# A minibinder against a Rhizobium multi-ubiquitin domain protein

A tryptophan on a short stretch of helix is the landmark of this site. It sits near a proline and a few small strand residues, forming a nonpolar patch with charged groups around its rim. The target is a multi-ubiquitin domain-containing protein from an unclassified Rhizobium, and an 86-residue minibinder meets it mainly through a β-sheet.

Target sequence: MTETGTANEHGNEKEQAMTRHLENADGQGQILIGERLSPVAYQVSVEEIDGRYQASVSLHAPRDWLLKQGFKSRATLILANGDRTDVGHDGPVDIGDNVSVILSGAPQSFDDQASLVEKFPELKLGEA

Starting binder: DVYYEYIGGIYILAYENKDGPTIWFLFVDDEENFEKAVKEALKIAEKIIKEAEKNGYALLSYVFKPNEKDKMALIYIKITPKSKLQ

Nothing here is measured in the lab: every structure is modelled, and every effect is judged from the predicted interface. Mutations are always in the binder, and each variant is built on and compared with the incumbent, the best design so far.

## The Trp65 patch and its rim

The V2T and M72K variant shows improved predicted binding. Binder position 2, in a loop, only grazes target Val99 and Ser100 as either residue. Met72, on strand 5, lies against target Arg36, Ser38, Trp65 and Gln69, whereas Lys72 keeps the Ser38 contact and brings its positive charge close to Arg36. Binder Asp29 also loses its salt bridge to that arginine, so the contacts do not explain the gain. Both mutations are carried forward.

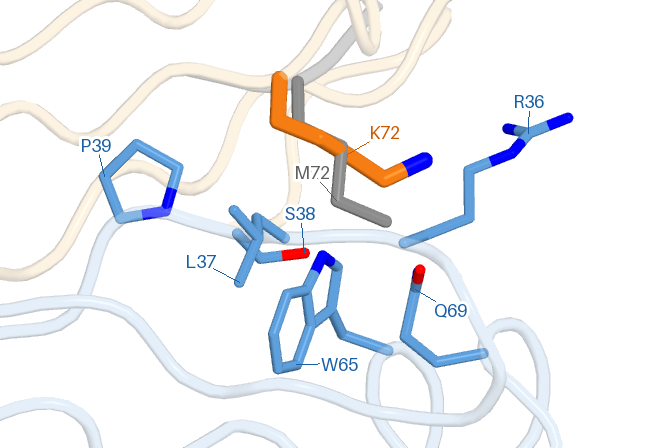
M72K beside target Arg36, Ser38, Trp65 and Gln69, with the old side chain gray, the new one orange and target residues blue. Each close-up shows one of several predicted models, with close polar atoms joined by dashes; the text counts only contacts that most of the models share.

With Y4W, F27Q and L74F, predicted affinity drops sharply. Tyr4, on binder strand 1, hydrogen-bonds to target Asp64 and touches Pro62 and Val99; tryptophan retains only Val99. On strand 3, Gln27 gives up the phenylalanine's contact with target Ala61 and Pro62, though it still touches Trp65 and bonds to the Pro39 backbone. Phe74, on strand 5, covers target Pro39, Val40 and Ala41 as leucine does, making positions 4 and 27 the likelier culprits.

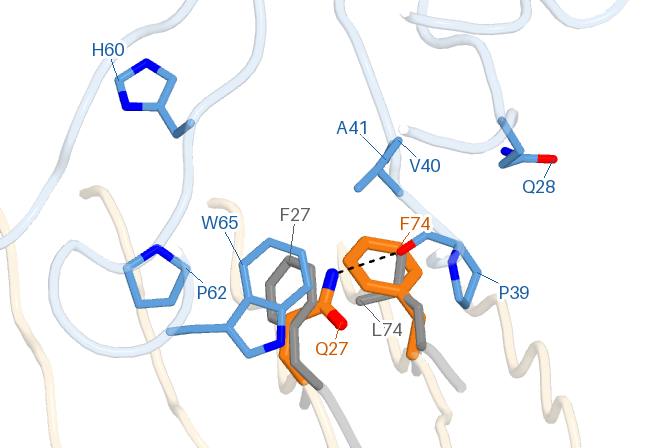
F27Q and L74F among target Pro39, Val40, Ala41, Pro62 and Trp65.

Carrying T2S and E31Q, the binder underperforms the incumbent in the model. Ser2 finds a hydrogen bond to target Asn98, but neutralizing the loop residue Glu31 removes its salt bridge to target Arg36. That charge pair may be worth more than the new bond.

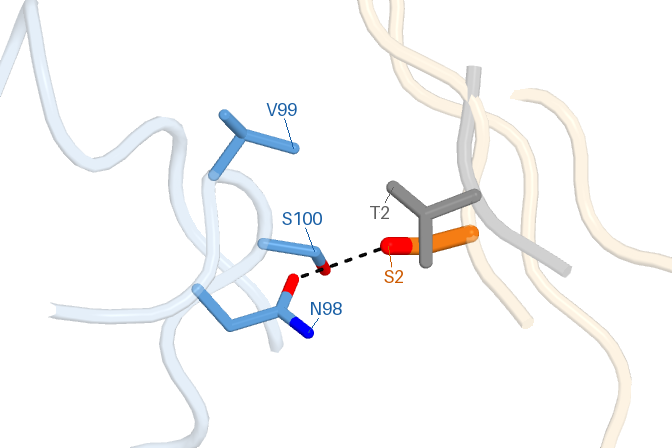
T2S near target Asn98, Val99 and Ser100.

Y11E with L74A is computed to be highly unfavorable, and no reliable complex emerges. In the incumbent, Tyr11 on strand 2 rests on target Pro62, Asp64 and Trp65. Glutamate would replace that ring with a negative charge near Asp64, while Ala74 would leave much of the target's Pro39 to Ala41 stretch uncovered. Either could be costly.

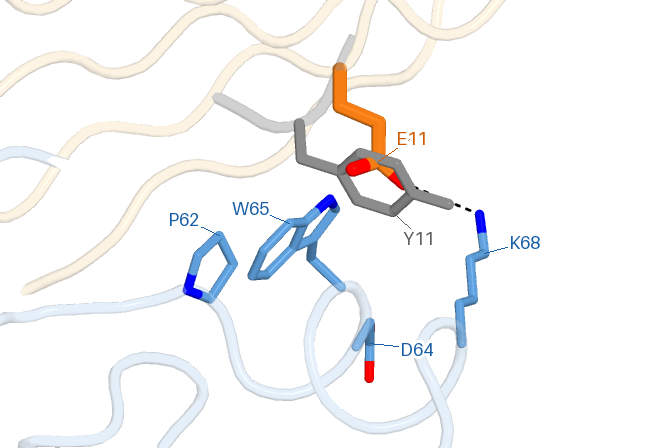
Y11E with target Pro62, Asp64, Trp65 and Lys68.

The combination L13W, F27I and N67L severely impairs predicted binding. On strand 2, Trp13 meets the same target residues as leucine (His60, Ala61, Pro62 and Ser100), and Ile27 loses Ala61. On strand 4, Leu67 trades the asparagine's hydrogen bond to the target Leu37 backbone for broader packing. Binder Glu31 and Asp70 also lose polar links to the target, so the reshaped side chains may be disturbing how the sheet sits.

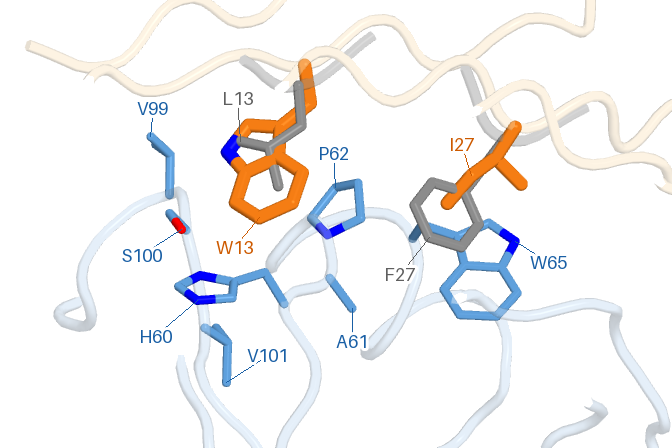
L13W and F27I around target His60, Ala61, Pro62, Trp65 and Ser100.

Y11L and L74K together greatly weaken modelled binding, leaving no trustworthy pose to inspect. Leu11 is still hydrophobic but lacks the flat ring that lies against target Pro62 and Trp65. Lys74 would put a charge over the nonpolar Pro39, Val40 and Ala41, plausibly a poor match.

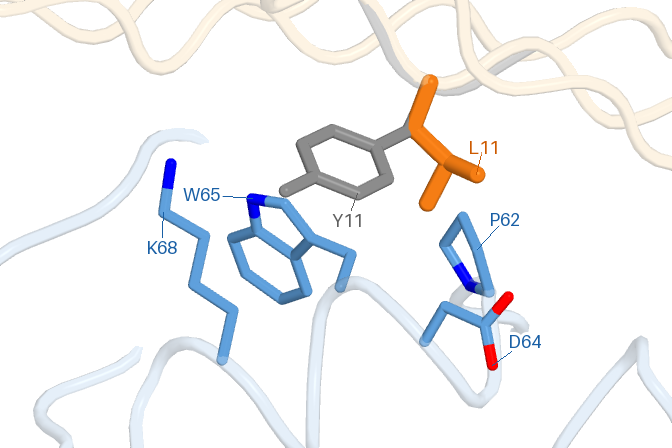
Y11L laid onto the incumbent's pose, beside target Pro62, Asp64, Trp65 and Lys68.

## Around His60 and Pro39

The K18E and F25N variant shows stronger predicted binding. Binder loop position 18 has no stable partner before or after. Phe25, on strand 3, leans on target His60, whereas Asn25 merely brushes Ala41, and binder Asp19 gains a hydrogen bond to target Asn24. The ring at 25 seems dispensable, although neither mutation can be credited alone. This becomes the incumbent.

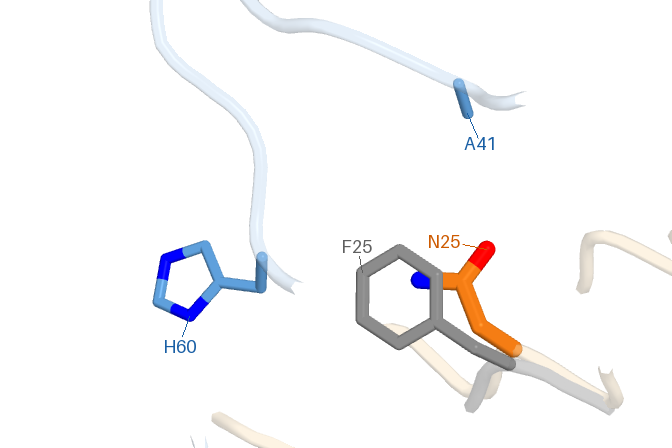
F25N with target Ala41 and His60.

For E40R, P66V and I79V, predicted affinity goes up. Binder positions 40, in helix 1, and 79, on strand 5, make no lasting contact, and position 66 on strand 4 only skims target Pro39 either way. The new Asp19 bond even disappears. Valine suits a strand better than proline does, so the benefit may lie in the binder's own fold, but the contacts cannot say. All three are kept.

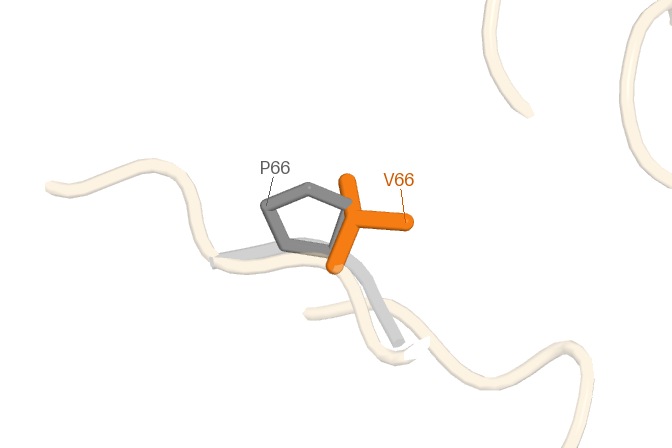
P66V, with no target residue close enough to be drawn.

## The surface between Pro62 and Ala41

With Y11L and F27L, the binder falls far short of the incumbent in the prediction. Both leucines still reach target Pro62 and Trp65, but position 11 loses Asp64, position 27 loses Ala61, and binder Tyr4 no longer packs against Asp64. Hydrophobicity alone appears insufficient here; the breadth of an aromatic ring probably matters at one or both positions.

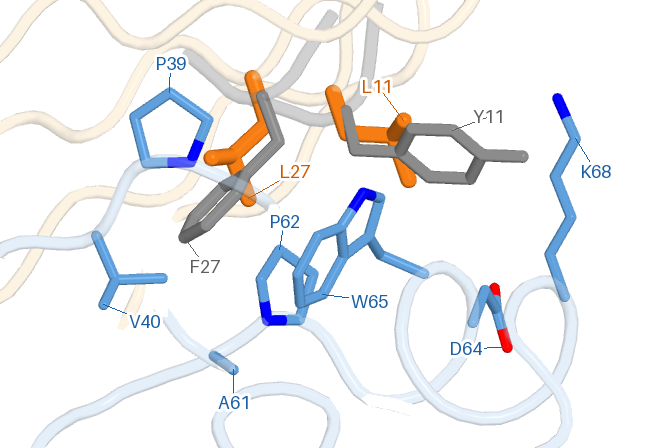
F27L and Y11L against target Ala61, Pro62, Asp64 and Trp65.

V63T with L74F has essentially no computed effect. Thr63, on strand 4, has much the shape of valine and still touches target Gln28, and Phe74 again covers Pro39 to Ala41. Position 74 thus seems to accept a larger hydrophobe, suggesting that L74F was not the main problem when combined with Y4W and F27Q. The incumbent stays.

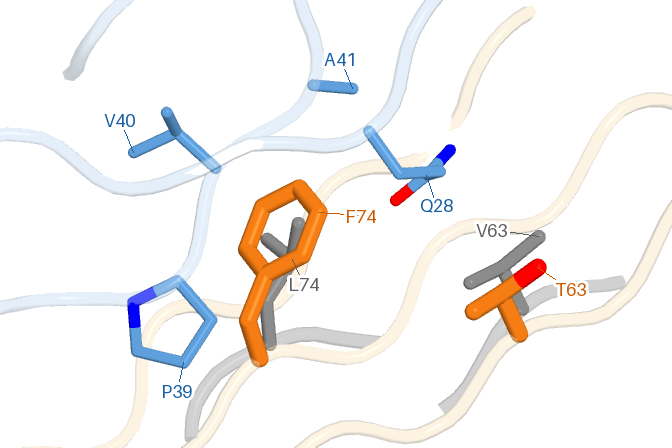
L74F and V63T with target Gln28, Pro39, Val40 and Ala41.

The set F27W, K72A and L74F impairs predicted binding. Trp27 keeps the phenylalanine's partners, adds target Val40 and bonds to the Pro39 backbone, but binder Tyr11 slips off Pro62, perhaps through crowding. Ala72 cannot make the hydrogen bond that Lys72 now forms with target Gln69, and Arg36 exchanges binder Glu31 for Asp29. Phe74 packs as before, so suspicion falls on positions 27 and 72.

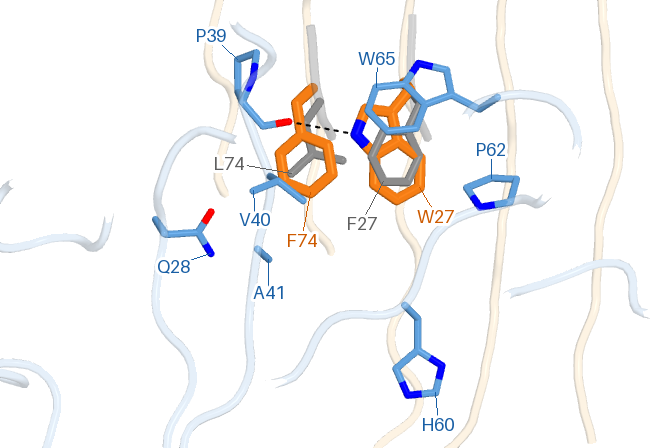
F27W and L74F near target Pro39, Val40, Ala41, Pro62 and Trp65.

Y15H and K78H weaken binding in the model. His15, on strand 2, still touches target His60, as tyrosine does. On strand 5, the salt bridge from Lys78 to target Asp26 becomes a hydrogen bond from histidine. A shorter, mostly neutral side chain is probably a poorer partner for that carboxylate, though the smaller ring at 15 may contribute.

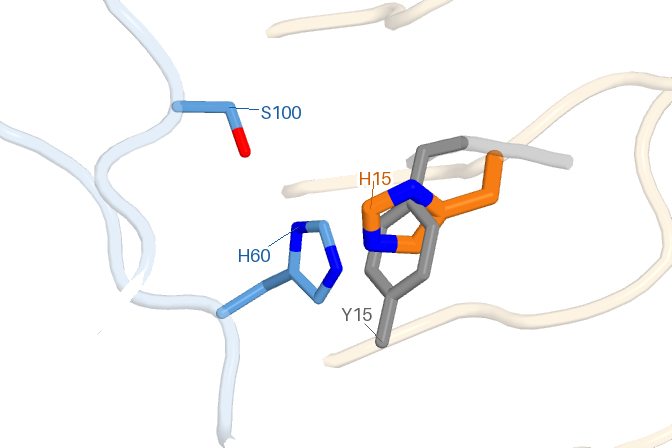
Y15H beside target His60 and Ser100.

The Y4F, N25D and F27Y variant shows greatly reduced predicted binding, with no dependable pose. Small as the changes are, Phe4 lacks the hydroxyl that can bond to target Asp64, Tyr27 adds one to a nonpolar contact with Ala61, Pro62 and Trp65, and Asp25 brings a charge near Ala41. Which matters most is unresolved.

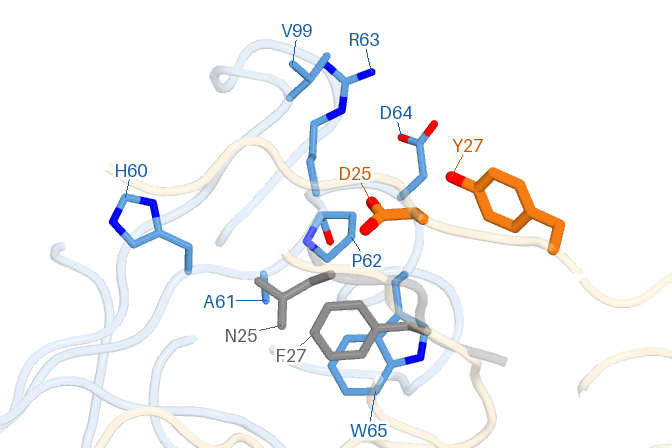
F27Y and N25D laid onto the incumbent's pose, with target His60, Ala61, Pro62, Asp64 and Trp65.

## The His60 to Ser100 patch and the charged loops

With L13V, K65I and D70K, computed affinity falls steeply. The shorter Val13 retains target Pro62 and Ser100 but loses His60 and Ala61. Ile65, on strand 4, adds target Gln28 to the lysine's Pro39 contact. In the loop, Lys70 abandons the aspartate's contact with target Arg36 and its bond to the Leu37 backbone, possibly through charge repulsion. Binder Glu31 and Asn67 lose their polar links to that same edge.

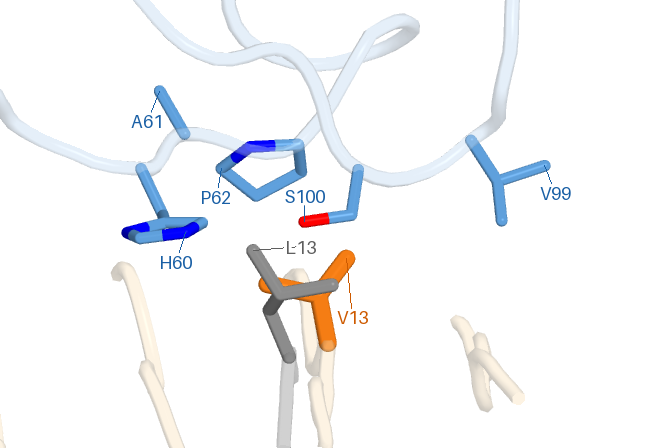
L13V among target His60, Ala61, Pro62 and Ser100.

Given F27N and D29E, the binder is predicted to do far worse than the incumbent, and the model cannot place it with confidence. Asn27 puts a small polar group where a ring covers target Pro62 and Trp65. Glu29 preserves the loop's charge, but its extra length could upset the aspartate's salt bridge to target Lys68 and hydrogen bond to Gln69.

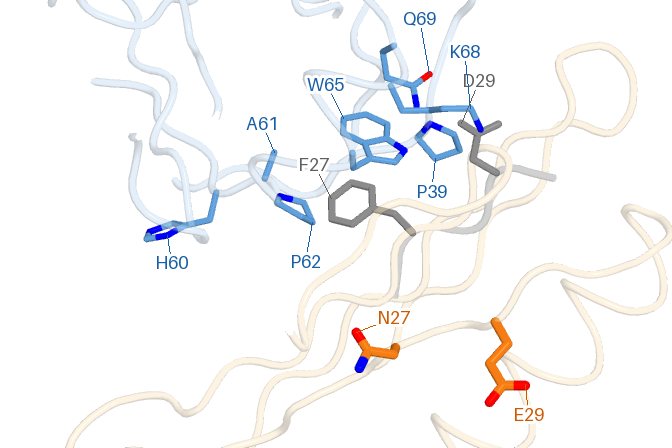
F27N and D29E laid onto the incumbent's pose, near target Pro62, Trp65, Lys68 and Gln69.

L13F with K72L is strongly unfavorable in the prediction. Phe13 holds target His60, Ala61 and Pro62 but loses Ser100. Leu72 packs against target Arg36 and Ser38, giving up the bond to Gln69. As with alanine there, binder Asp29 regains its salt bridge to Arg36, yet relieving the like-charge contact is not enough to rescue either variant.

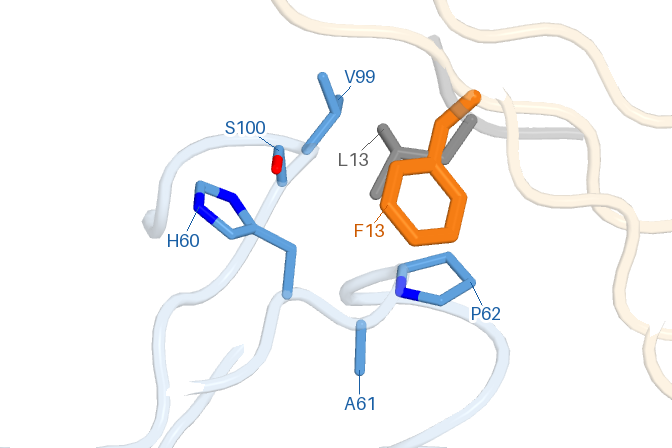
L13F with target His60, Ala61, Pro62 and Ser100.

Together, L13G, N17Q and D70N impair modelled binding. Gly13 forfeits nearly all of the leucine's packing, and Gln17 on strand 2, like asparagine, has no steady partner. Asn70 keeps the bond to the target Leu37 backbone but leaves Arg36, which also loses binder Glu31. The decline is milder than with the valine variant, so cavity size at 13 cannot be the whole explanation.

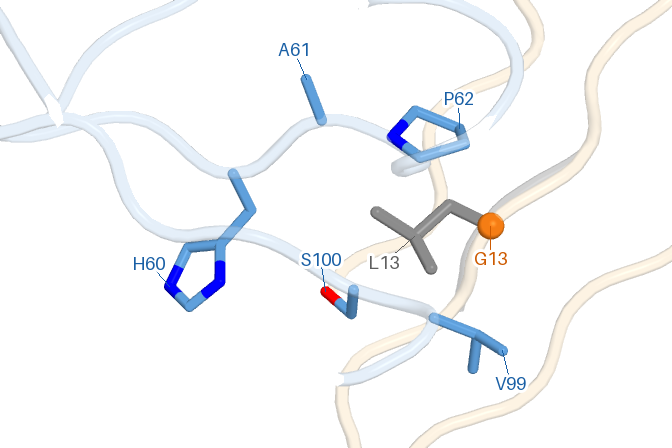
L13G opposite target His60, Ala61, Pro62 and Ser100.

## The Asp26 and Leu37 edges

Y76M and K78D weaken predicted binding. Met76, on strand 5, keeps target Ala41 but loses the tyrosine's hydrogen bond to Asp26, and Asp78 replaces a salt bridge to that aspartate with a facing negative charge. This fits the histidine variant in suggesting that Asp26 prefers a positive partner.

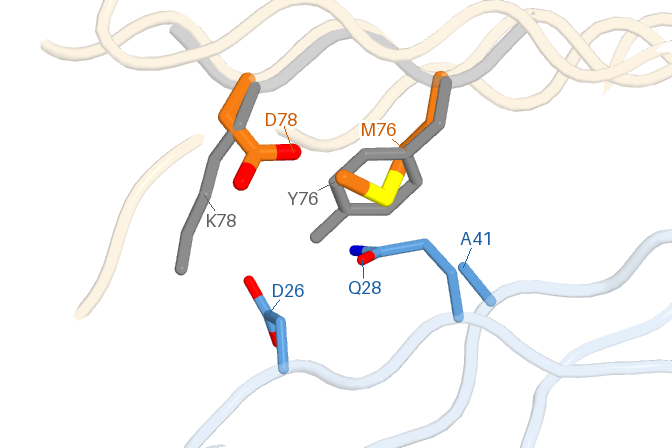
Y76M and K78D near target Asp26, Gln28 and Ala41.

The N67I, D70F and A73S variant shows about the same predicted binding as the incumbent. Hydrogen bonds from positions 67 and 70 to the target Leu37 backbone give way to packing, Ile67 against target Gln30 and Leu37 to Pro39, and Phe70 against Glu35 to Leu37. Position 73, on strand 5, only grazes target Pro39 either way. Nonpolar contact apparently compensates along this edge, but the mutations are not kept.

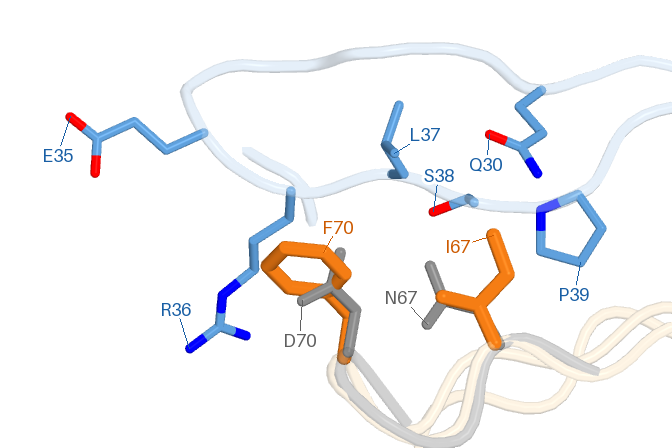
N67I and D70F along target Gln30, Glu35, Arg36, Leu37, Ser38 and Pro39.

## What the site asks of a binder

The best design overall carries V2T, K18E, F25N, E40R, P66V, M72K and I79V. It has a confidently modelled interface and is predicted to bind far better than the start.

Final binder: DTYYEYIGGIYILAYENEDGPTIWNLFVDDEENFEKAVKRALKIAEKIIKEAEKNGYALLSYVFKVNEKDKKALIYIKVTPKSKLQ

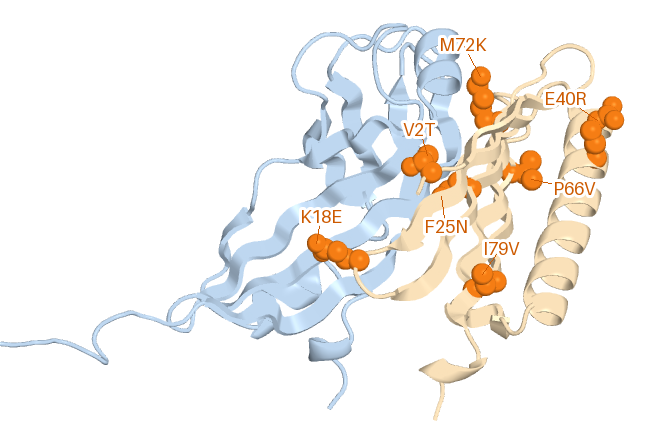
The whole final complex, target pale blue and binder pale orange, with side chains that differ from the start as orange spheres.

The predictions favor binder Tyr11 and Phe27 over target Pro62 and Trp65, Leu13 against His60 to Pro62 and Ser100, and Tyr4 bonding to Asp64. Every variant altering one of these does worse, though always alongside other mutations. Over target Pro39 to Ala41, binder position 74 suits leucine or phenylalanine, while variants with alanine or lysine there fare badly.

Around the rim, they favor acidic binder residues at 29 and 31, facing target Lys68 and Arg36, and Tyr76 with Lys78 at target Asp26. Lys72, reaching target Gln69, is worth retaining despite its proximity to Arg36. Binder positions 67 and 70 seem able to meet the Leu37 edge through either hydrogen bonds or hydrophobic packing.

They argue against shrinking, enlarging or adding polarity to the central side chains, and against reversing the charge at binder position 70 or 78. The predicted gains all come from variants that leave the center intact and change its margins or residues with little direct contact.